# Designing a minibinder against bleomycin resistance protein

The target is a bacterial bleomycin resistance protein.

Target sequence: MGAPVIRFDIGCRDREKTVAFYEKVFGWTPKAAPFNTEMETGGGKGIDGAVTALGHEPHNYVMIYMEVADVDAGCEAIRAGGGEITVGPVEIPGGGGKFAWFTDPEGNQLAIFEPPSAS

Starting binder sequence: SRHERRILSRLKQALVFVRSLAPDPTFDELMDVAREMTDMTDLPEEEKEEVVEALKEMVEEFFQ

Here is the predicted structure of the unmutated complex.
């Protein structure tokens, strides 16, 4: 079955300048958060994401989050397919879901996310 | 080590993601996540303790 892309994260060195670029050029709407800026991309379709600057390397990245029904099963499939799990799998506190980060066989850092159970 | 620093950098990024998604997390809840993520790594135990301590400093900043 499919695993839709439901979120992105754009890494940078200067959060304010980066946010201003996307706001000015593409009309994204920023919403401040403690250590990143959530970005609503608008238009009533597509996905939303965040701009993150943590002073870490690599600072410039784009990663996507793919929604899966079962993160534990997703991790097994990623390993079998030649990927490597780099963070997790772990639950997000307060019923926030479950996630893992991984590298694909090319070394791109990406994520899978299991949304909280509706019931 | 270089491996430890890469892992720490990655875990810091993931902890910001967790902080962004978790509704009103407590200090202890975030530290539980930090420890769990660190424990799953292939680092030696001494390096895991160093990583957890560095993540604790970051969690303290979330509440400043």
């Amino acid at each position: 079955m499919g695993a839709p892309v439901i979120r992105f994260d754009i890494g940078c060195r200067d959060r304010e300048k980066t946010v201003a670029f996307y706001e000015k050029v593409f009309g994204w709407t920023p919403k401040a958060a403690p250590f990143n800026t959530e970005m609503e991309t608008g238009g009533g379709k597509g996905i939303d994401g965040a701009v993150t600057a943590l002073g870490h390397e690599p600072h410039n990245y784009v990663m996507i989050y793919m929604e899966v029904a079962d993160v534990d099963a997703g991790c097994e499939a990623i390993r079998a397919g030649g990927g490597e799990i780099t963070v997790g799998p772990v639950e997000i506190p307060g019923g926030g879901g479950k996630f893992a980060w991984f590298t694909d066989p090319e070394g791109n850092q990406l994520a899978i996310f299991e949304p909280p159970s509706a019931s | 080590s270089r491996h430890e620093r890469r892992i720490l950098s990655r875990l810091k990024q993931a902890l910001v993601f967790v902080r962004s998604l978790a509704p009103d997390p407590t200090f202890d809840e975030l530290m539980d996540v930090a420890r769990e993520m660190t424990d799953m790594t292939d680092l030696p135990e001494e390096e895991k303790e160093e990583v957890v301590e560095a993540l604790k400093e970051m969690v303290e900043e979330f509440f400043q």

Every structure and outcome described here is a computed prediction, plausible but untested by experiment.

## 1. R10H and L11K

On the binder's first helix, Arg10 lies against the target's Thr86, Val87 and Trp101 and hydrogen-bonds to its Gln109, while Leu11 also touches Val87. Before R10H and L11K go on an order sheet, do they hurt predicted binding?

Yes, it suffers, so the starting design stays. His10 keeps the packing but loses the hydrogen bond, and Lys11 only grazes the target. Either substitution could be responsible.

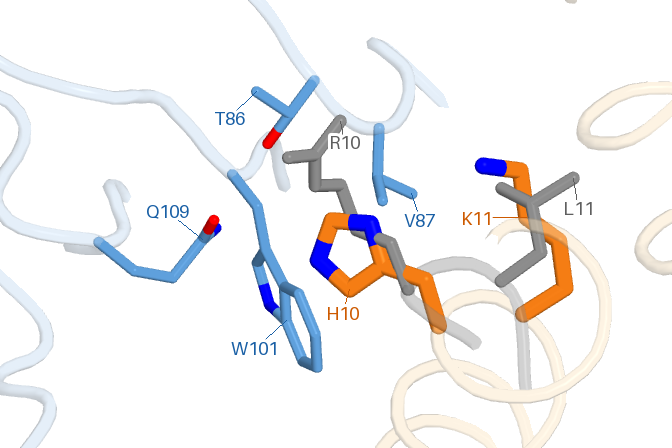
R10H and L11K, with old side chains in gray, new ones in orange, and target Thr86, Val87, Trp101 and Gln109 in blue. Only one of the repeated predictions is pictured each time, with dashes for its possible hydrogen bonds; only those that persist from model to model count as bonds in the text.

## 2. S9N and E36N

Binder Ser9, on the first helix, hydrogen-bonds to the backbone of target Glu57, and binder Glu36, on the second, touches target Val90. Is the S9N, E36N variant predicted to bind more tightly or more loosely than the starting design?

Neither: they come out about level, and the variant is set aside. Asn9 keeps the bond and reaches target His56, while position 36 loses steady contact. The gain and loss may cancel.

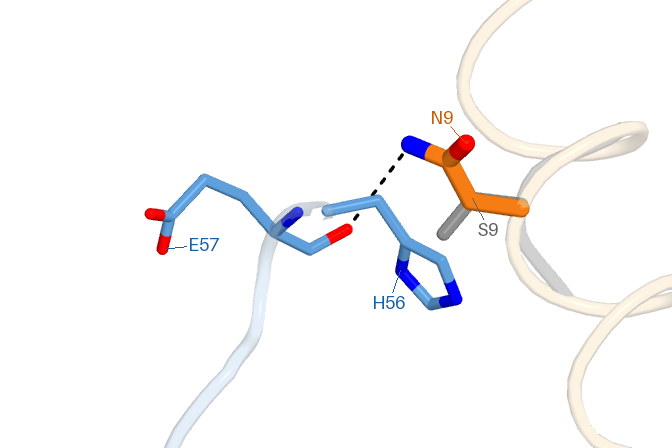
S9N beside target His56 and Glu57.

## 3. Q13P and F62Y

Binder Gln13 sits among target Leu54, His56, Tyr61 and Trp101, hydrogen-bonding to His56 and Tyr61. Phe62, on the binder's third helix, touches target Phe35. Can the Q13P, F62Y variant out-bind the best design so far in the model?

No, it falls short. Pro13 loses the hydrogen bonds, while Tyr62 adds contact with target Pro34. Proline tends to disrupt helices, making it the likelier cause.

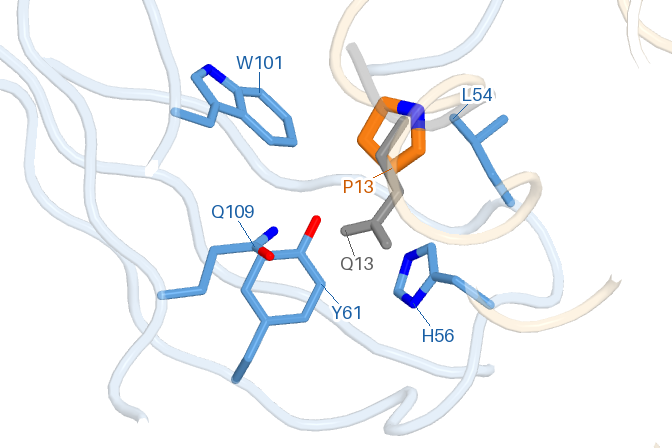
Q13P among target Leu54, His56, Tyr61 and Trp101.

## 4. E29L

Glu29, on the binder's second helix, rests against target Pro93. Is E29L expected to increase affinity?

No, a decrease is expected. Leu29 still touches Pro93, and small shifts elsewhere offer no clear explanation. Glutamate's charge or polarity may matter here.

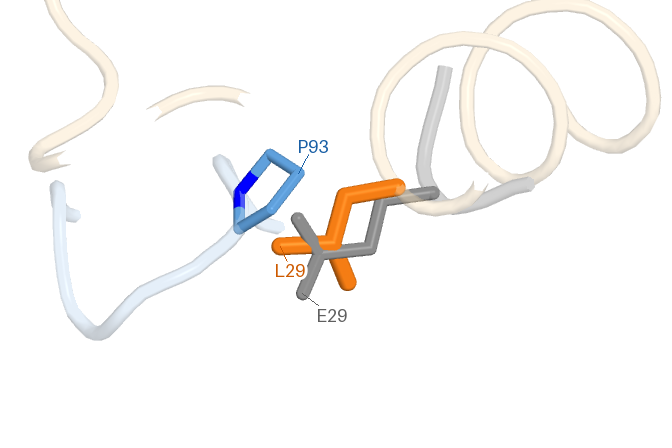
E29L next to target Pro93.

## 5. R10L, A14F and E61L

Binder Ala14 nestles against target Val87, Phe99 and Trp101, a helical turn from Arg10 and its bond to target Gln109. Binder Glu61 touches target Phe35. If R10L, A14F and E61L were made, would predicted binding suffer?

Yes, severely. Leu10 makes only faint contact and Leu61 has no steady partner. Phe14 reaches target Val90, but nearby binder residues shift their contacts. The ring may be too large for alanine's space, though its effect is not isolated.

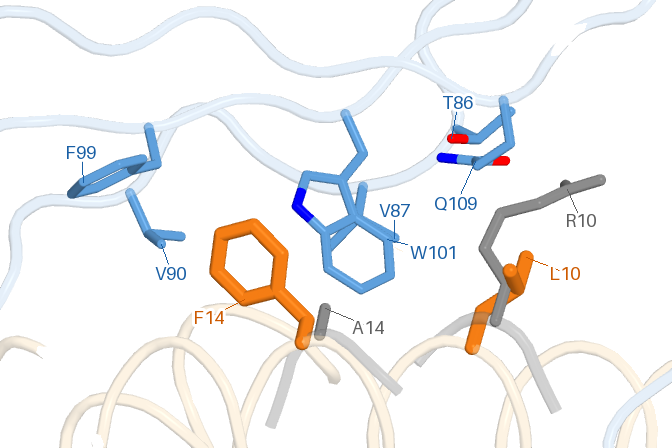
A14F and R10L with target Val87, Val90, Phe99, Trp101 and Gln109.

## 6. F17L and E29W

Phe17, on the binder's first helix, meets target Arg7, Tyr65, Ile92 and Phe99, and binder Glu29 meets target Pro93. Before ordering F17L with E29W, should we expect them to hurt binding?

Yes, the predicted loss is large. Leu17 trades target Ile92 for Trp101, Trp29 extends to target Gly94, and some contacts with target Val87 and Val90 disappear. Losing the aromatic ring at 17 and the glutamate at 29 may both contribute.

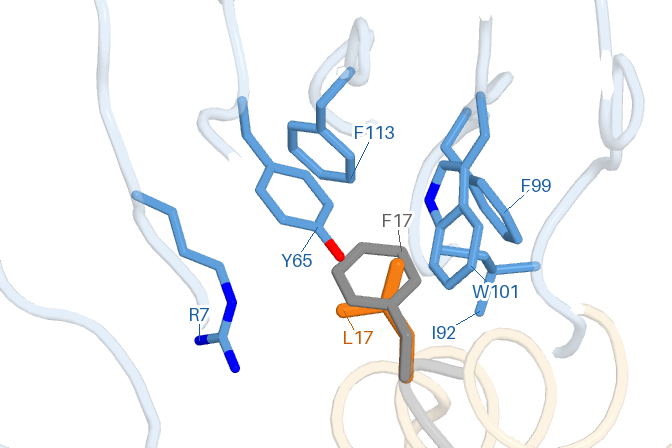
F17L among target Arg7, Tyr65, Ile92, Phe99 and Trp101.

## 7. E29V and E61L

The binder's Glu29 and Glu61 touch target Pro93 and Phe35, respectively. Relative to the best design so far, is the E29V, E61L variant modelled as a tighter or a looser binder?

Looser. Both new side chains keep those partners, but binder Ser20 loses its hydrogen bond to target Asn36, and binder Ala22 leaves Pro93. As with E29L, a nonpolar neighbour does not seem reason enough to replace a glutamate.

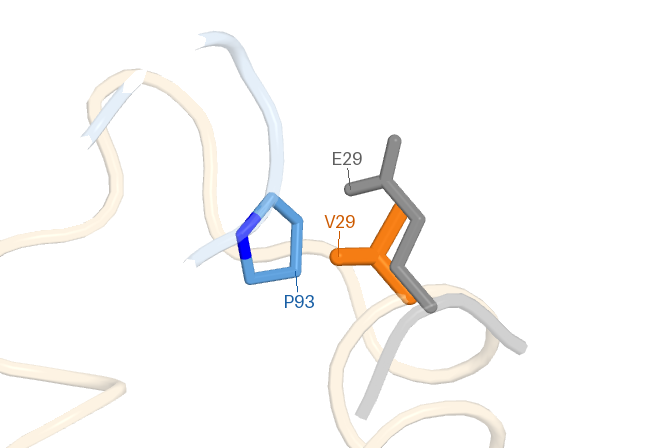
E29V next to target Pro93.

## 8. R10T and F17Y

Binder Arg10 spans target Thr86, Val87, Trp101 and Gln109, while binder Phe17 sits among target Arg7, Tyr65, Ile92 and Phe99. Can R10T with F17Y beat the predicted binding of the best design so far?

No, it ties and is not kept. Thr10 retains only Trp101, and Tyr17 exchanges Ile92 for Trp101. Both substitutions may be harmless, or one may offset the other.

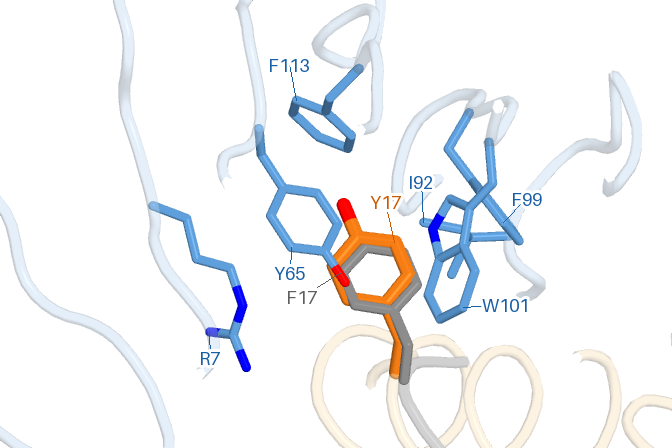
F17Y among target Arg7, Tyr65, Ile92, Phe99 and Trp101.

## 9. Q13R

Binder Gln13 hydrogen-bonds to target His56 and Tyr61 and touches the target's Leu54 and Trp101. Is Q13R expected to raise affinity?

Yes, an increase is expected, and this variant becomes the best design so far. Arg13 lies against His56, Tyr61 and Trp101 without the old hydrogen bonds. Its flat, positively charged tip may suit these aromatic rings better than an amide does.

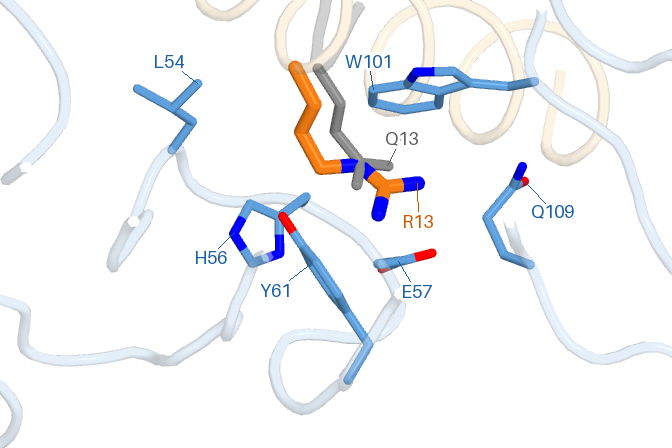
Q13R with target Leu54, His56, Glu57, Tyr61 and Trp101.

## 10. R13G, V18I and A22N

The binder's new Arg13 touches target His56, Tyr61 and Trp101. Its Val18 meets target Phe99, and Ala22, in the following loop, meets target Pro93. Would modelled binding suffer under R13G, V18I and A22N?

Yes, it would. Ile18 adds target Ile92 and Pro93, and Asn22 hydrogen-bonds to the Pro93 backbone, but Gly13 hardly reaches the target. Losing the arginine, along with glycine's tendency to loosen helices, probably outweighs the additions.

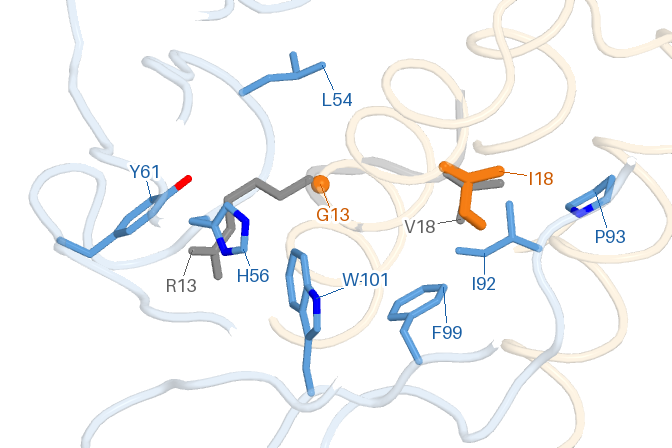
R13G and V18I with target His56, Tyr61, Ile92, Pro93, Phe99 and Trp101.

## 11. R10S, R13M and A14Y

The binder's Arg10, Arg13 and Ala14 all converge on target Trp101. Before R10S, R13M and A14Y are sent for synthesis, does the model say they harm binding?

Yes, greatly. Ser10 only brushes the target, Met13 swaps Trp101 for target Met63, and Tyr14 loses target Phe99. Binder Ser9 also loses its hydrogen bond. Crowding at 14 and the removal of both arginines are plausible causes that cannot be separated here.

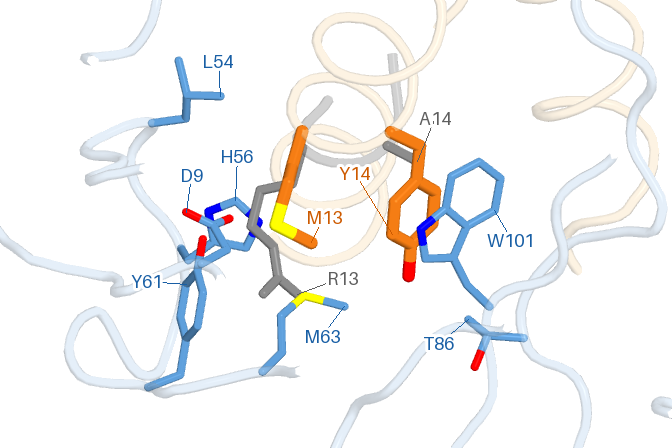
R13M and A14Y with target His56, Tyr61, Met63 and Trp101.

## 12. R10H

In the best design so far, binder Arg10 lies across target Thr86, Val87 and Trp101. Does R10H alone give a tighter or a looser predicted binder?

Much looser. His10 makes only glancing contact with target Val87, Trp101 and Gln109. It probably lacks the reach to cover this strand surface, and it usually carries no charge. Threonine tied earlier, but only in company with F17Y, which may have masked a cost.

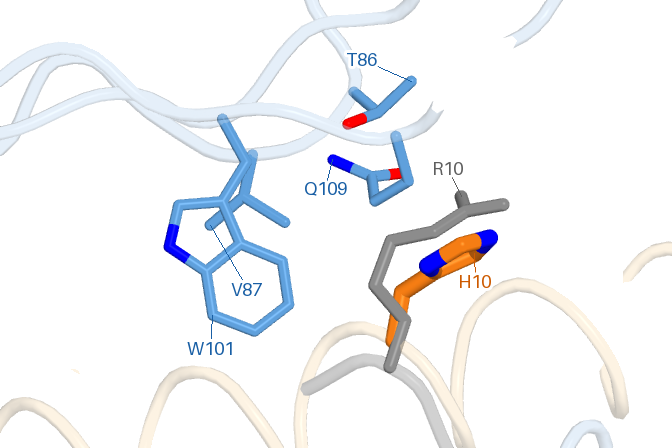
R10H with target Thr86, Val87, Trp101 and Gln109.

## 13. F17Y and L21M

Binder Phe17 contacts target Arg7, Tyr65, Ile92 and Phe99, and binder Leu21, a turn further along, also touches Ile92. If F17Y and L21M were made, would predicted binding suffer?

No, it would improve, and both are carried forward. Tyr17 and Met21 keep the same partners, and binder Val18 gains target Pro93. Tyrosine's hydroxyl may suit the partly polar surroundings, or flexible methionine may fit better, but the contacts do not settle which.

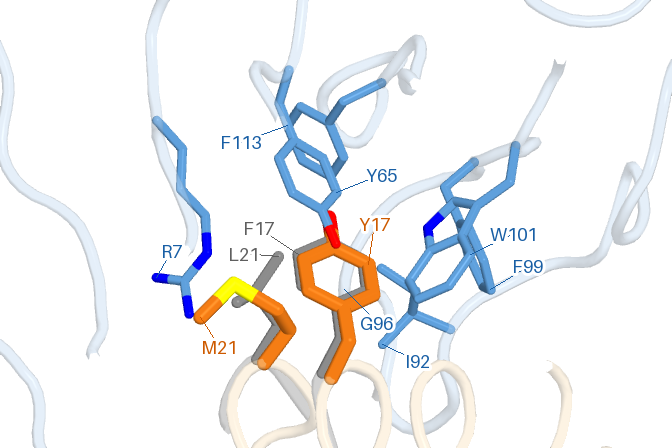
F17Y and L21M with target Arg7, Tyr65, Ile92 and Phe99.

## 14. R6E, I7T and S9N

Early in the binder's first helix, Arg6 and Ile7 have no steady target contact, while Ser9 bonds to the backbone of target Glu57. Can the R6E, I7T, S9N variant out-bind the best design so far in the model?

Yes, it can, and all three are kept. Asn9 preserves the bond and adds target His56, while Glu6 and Thr7 stay off the interface. Binder Arg13 gains target Pro58, and binder Ser20 gains a hydrogen bond to target Glu38. It is tempting to credit S9N, but it only tied when paired with E36N, and the other substitutions could act indirectly.

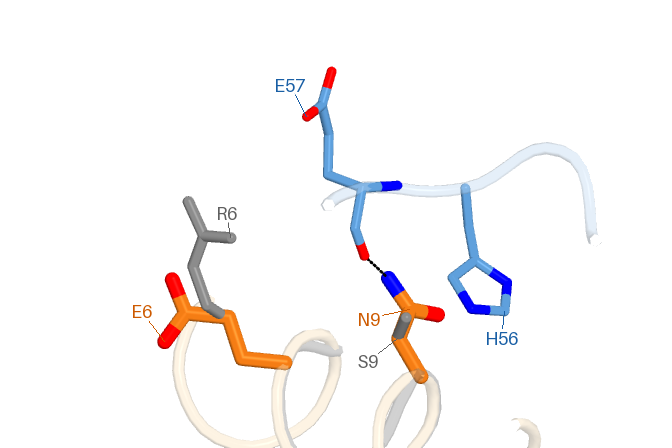
S9N and R6E with target His56 and Glu57.

## 15. P23L

Pro23, in the loop after the binder's first helix, touches target Gly94. Is P23L expected to increase affinity?

No, little change is expected, so proline stays. Leu23 leaves Gly94 and merely skims target Pro93, suggesting that this loop contact contributes little.

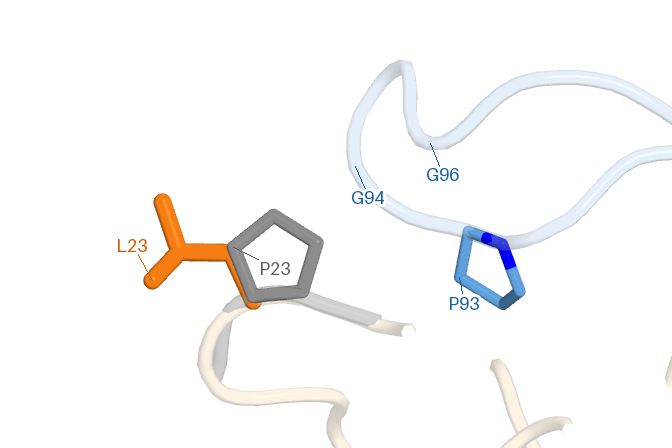
P23L near target Pro93, Gly94 and Gly96.

## 16. R19K and M58L

Binder Arg19 grazes target Pro34, and Met58, on the binder's third helix, rests on target Leu54. Before R19K and M58L join the order, are they predicted to hurt binding?

No, the pair is essentially neutral, and it is not adopted. Lys19 has no steady contact, and Leu58 moves to target Phe35. One hydrophobic contact may simply replace another.

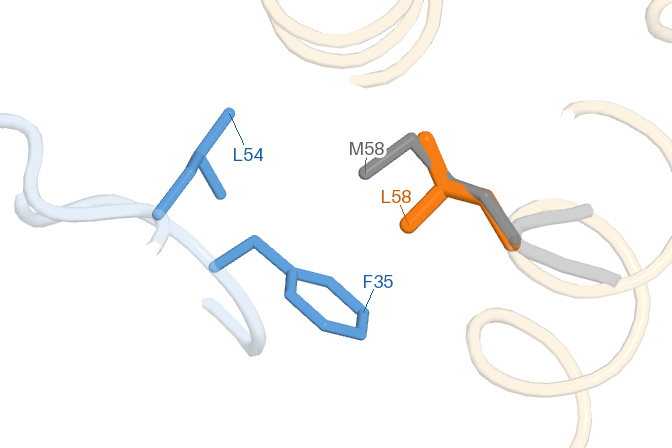
M58L with target Phe35 and Leu54.

## 17. F62Y

Binder Phe62 leans on target Phe35. Compared with the best design so far, is the F62Y variant computed to bind more tightly or more loosely?

Neither: predicted affinity is about the same, and phenylalanine stays. Tyr62 keeps Phe35 and adds target Pro34 to no evident benefit. This supports the suspicion that proline caused the loss in the Q13P, F62Y variant.

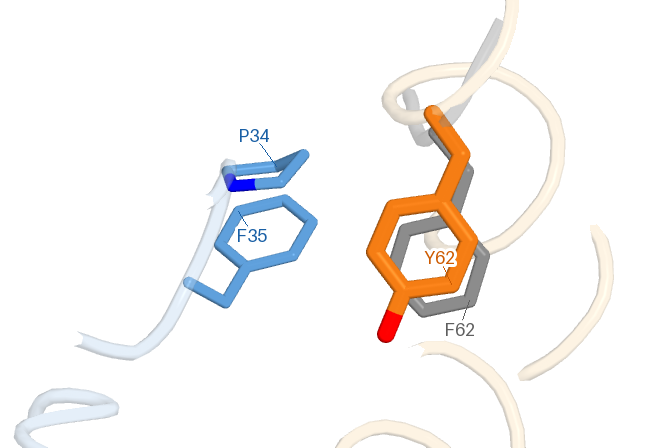
F62Y beside target Pro34 and Phe35.

## 18. A14L, M37A and E61M

Binder Ala14 fits against target Val87, Phe99 and Trp101. Met37, on the binder's second helix, covers target Val87 and Val90, and binder Glu61 touches target Phe35. With A14L, M37A and E61M, would predicted binding suffer?

Yes, by a wide margin. Leu14 and Met61 keep their partners, but Ala37 loses contact, as does binder Leu11 with Val87. Binder Asn9 also loses its hydrogen bond. Leucine may push the first helix outward while alanine leaves a gap at 37, though neither effect is tested alone.

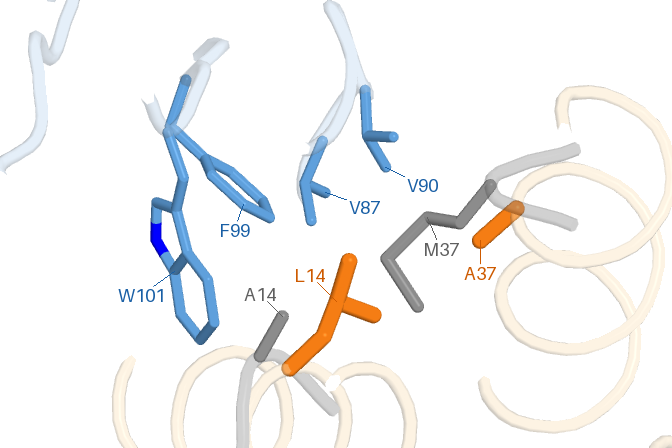
A14L and M37A with target Val87, Val90, Phe99 and Trp101.

## The resulting design

The best design overall is variant 14, which carries R6E, I7T, S9N, Q13R, F17Y and L21M. It is predicted to bind far better than the starting design.

Final binder sequence: SRHERETLNRLKRALVYVRSMAPDPTFDELMDVAREMTDMTDLPEEEKEEVVEALKEMVEEFFQ

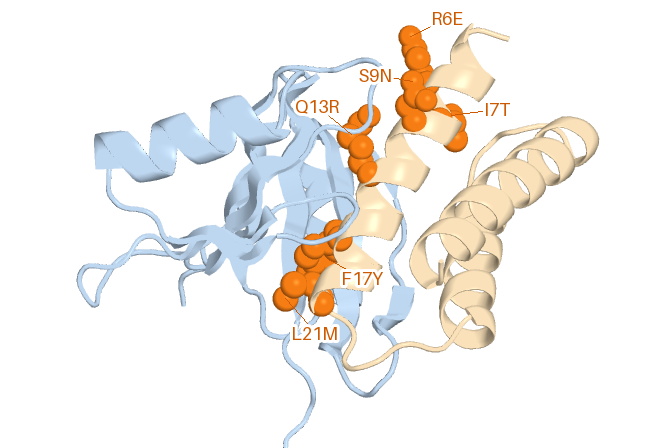
The final complex, with the target in pale blue, the binder in pale orange, and side chains that differ from the start as orange spheres.

## What this target wants from a binder

The predictions favor an interface carried by the binder's first helix. The clearest evidence, from single substitutions, supports arginine at 13, against target His56, Tyr61 and Trp101, and arginine over histidine at 10, across target Thr86, Val87 and Trp101.

Combined substitutions suggest keeping a small alanine at 14 and an aromatic ring at 17, where tyrosine does well alongside methionine at 21. Small polar side chains at 9 and 20 supply hydrogen bonds, the former to the backbone of target Glu57 and the latter to target Asn36 and Glu38.

On the second helix, the predictions favor glutamate at 29 and, less certainly, methionine at 37 over target Val87 and Val90. The third helix meets target Phe35 and Leu54 and tolerates similar side chains at 58 and 62, while the loop accepts leucine at 23.

The predictions argue against hydrophobic replacements at 29 and histidine at 10. With less certainty, because other substitutions accompany them, they also disfavor bulky residues at 14 and proline or glycine at 13.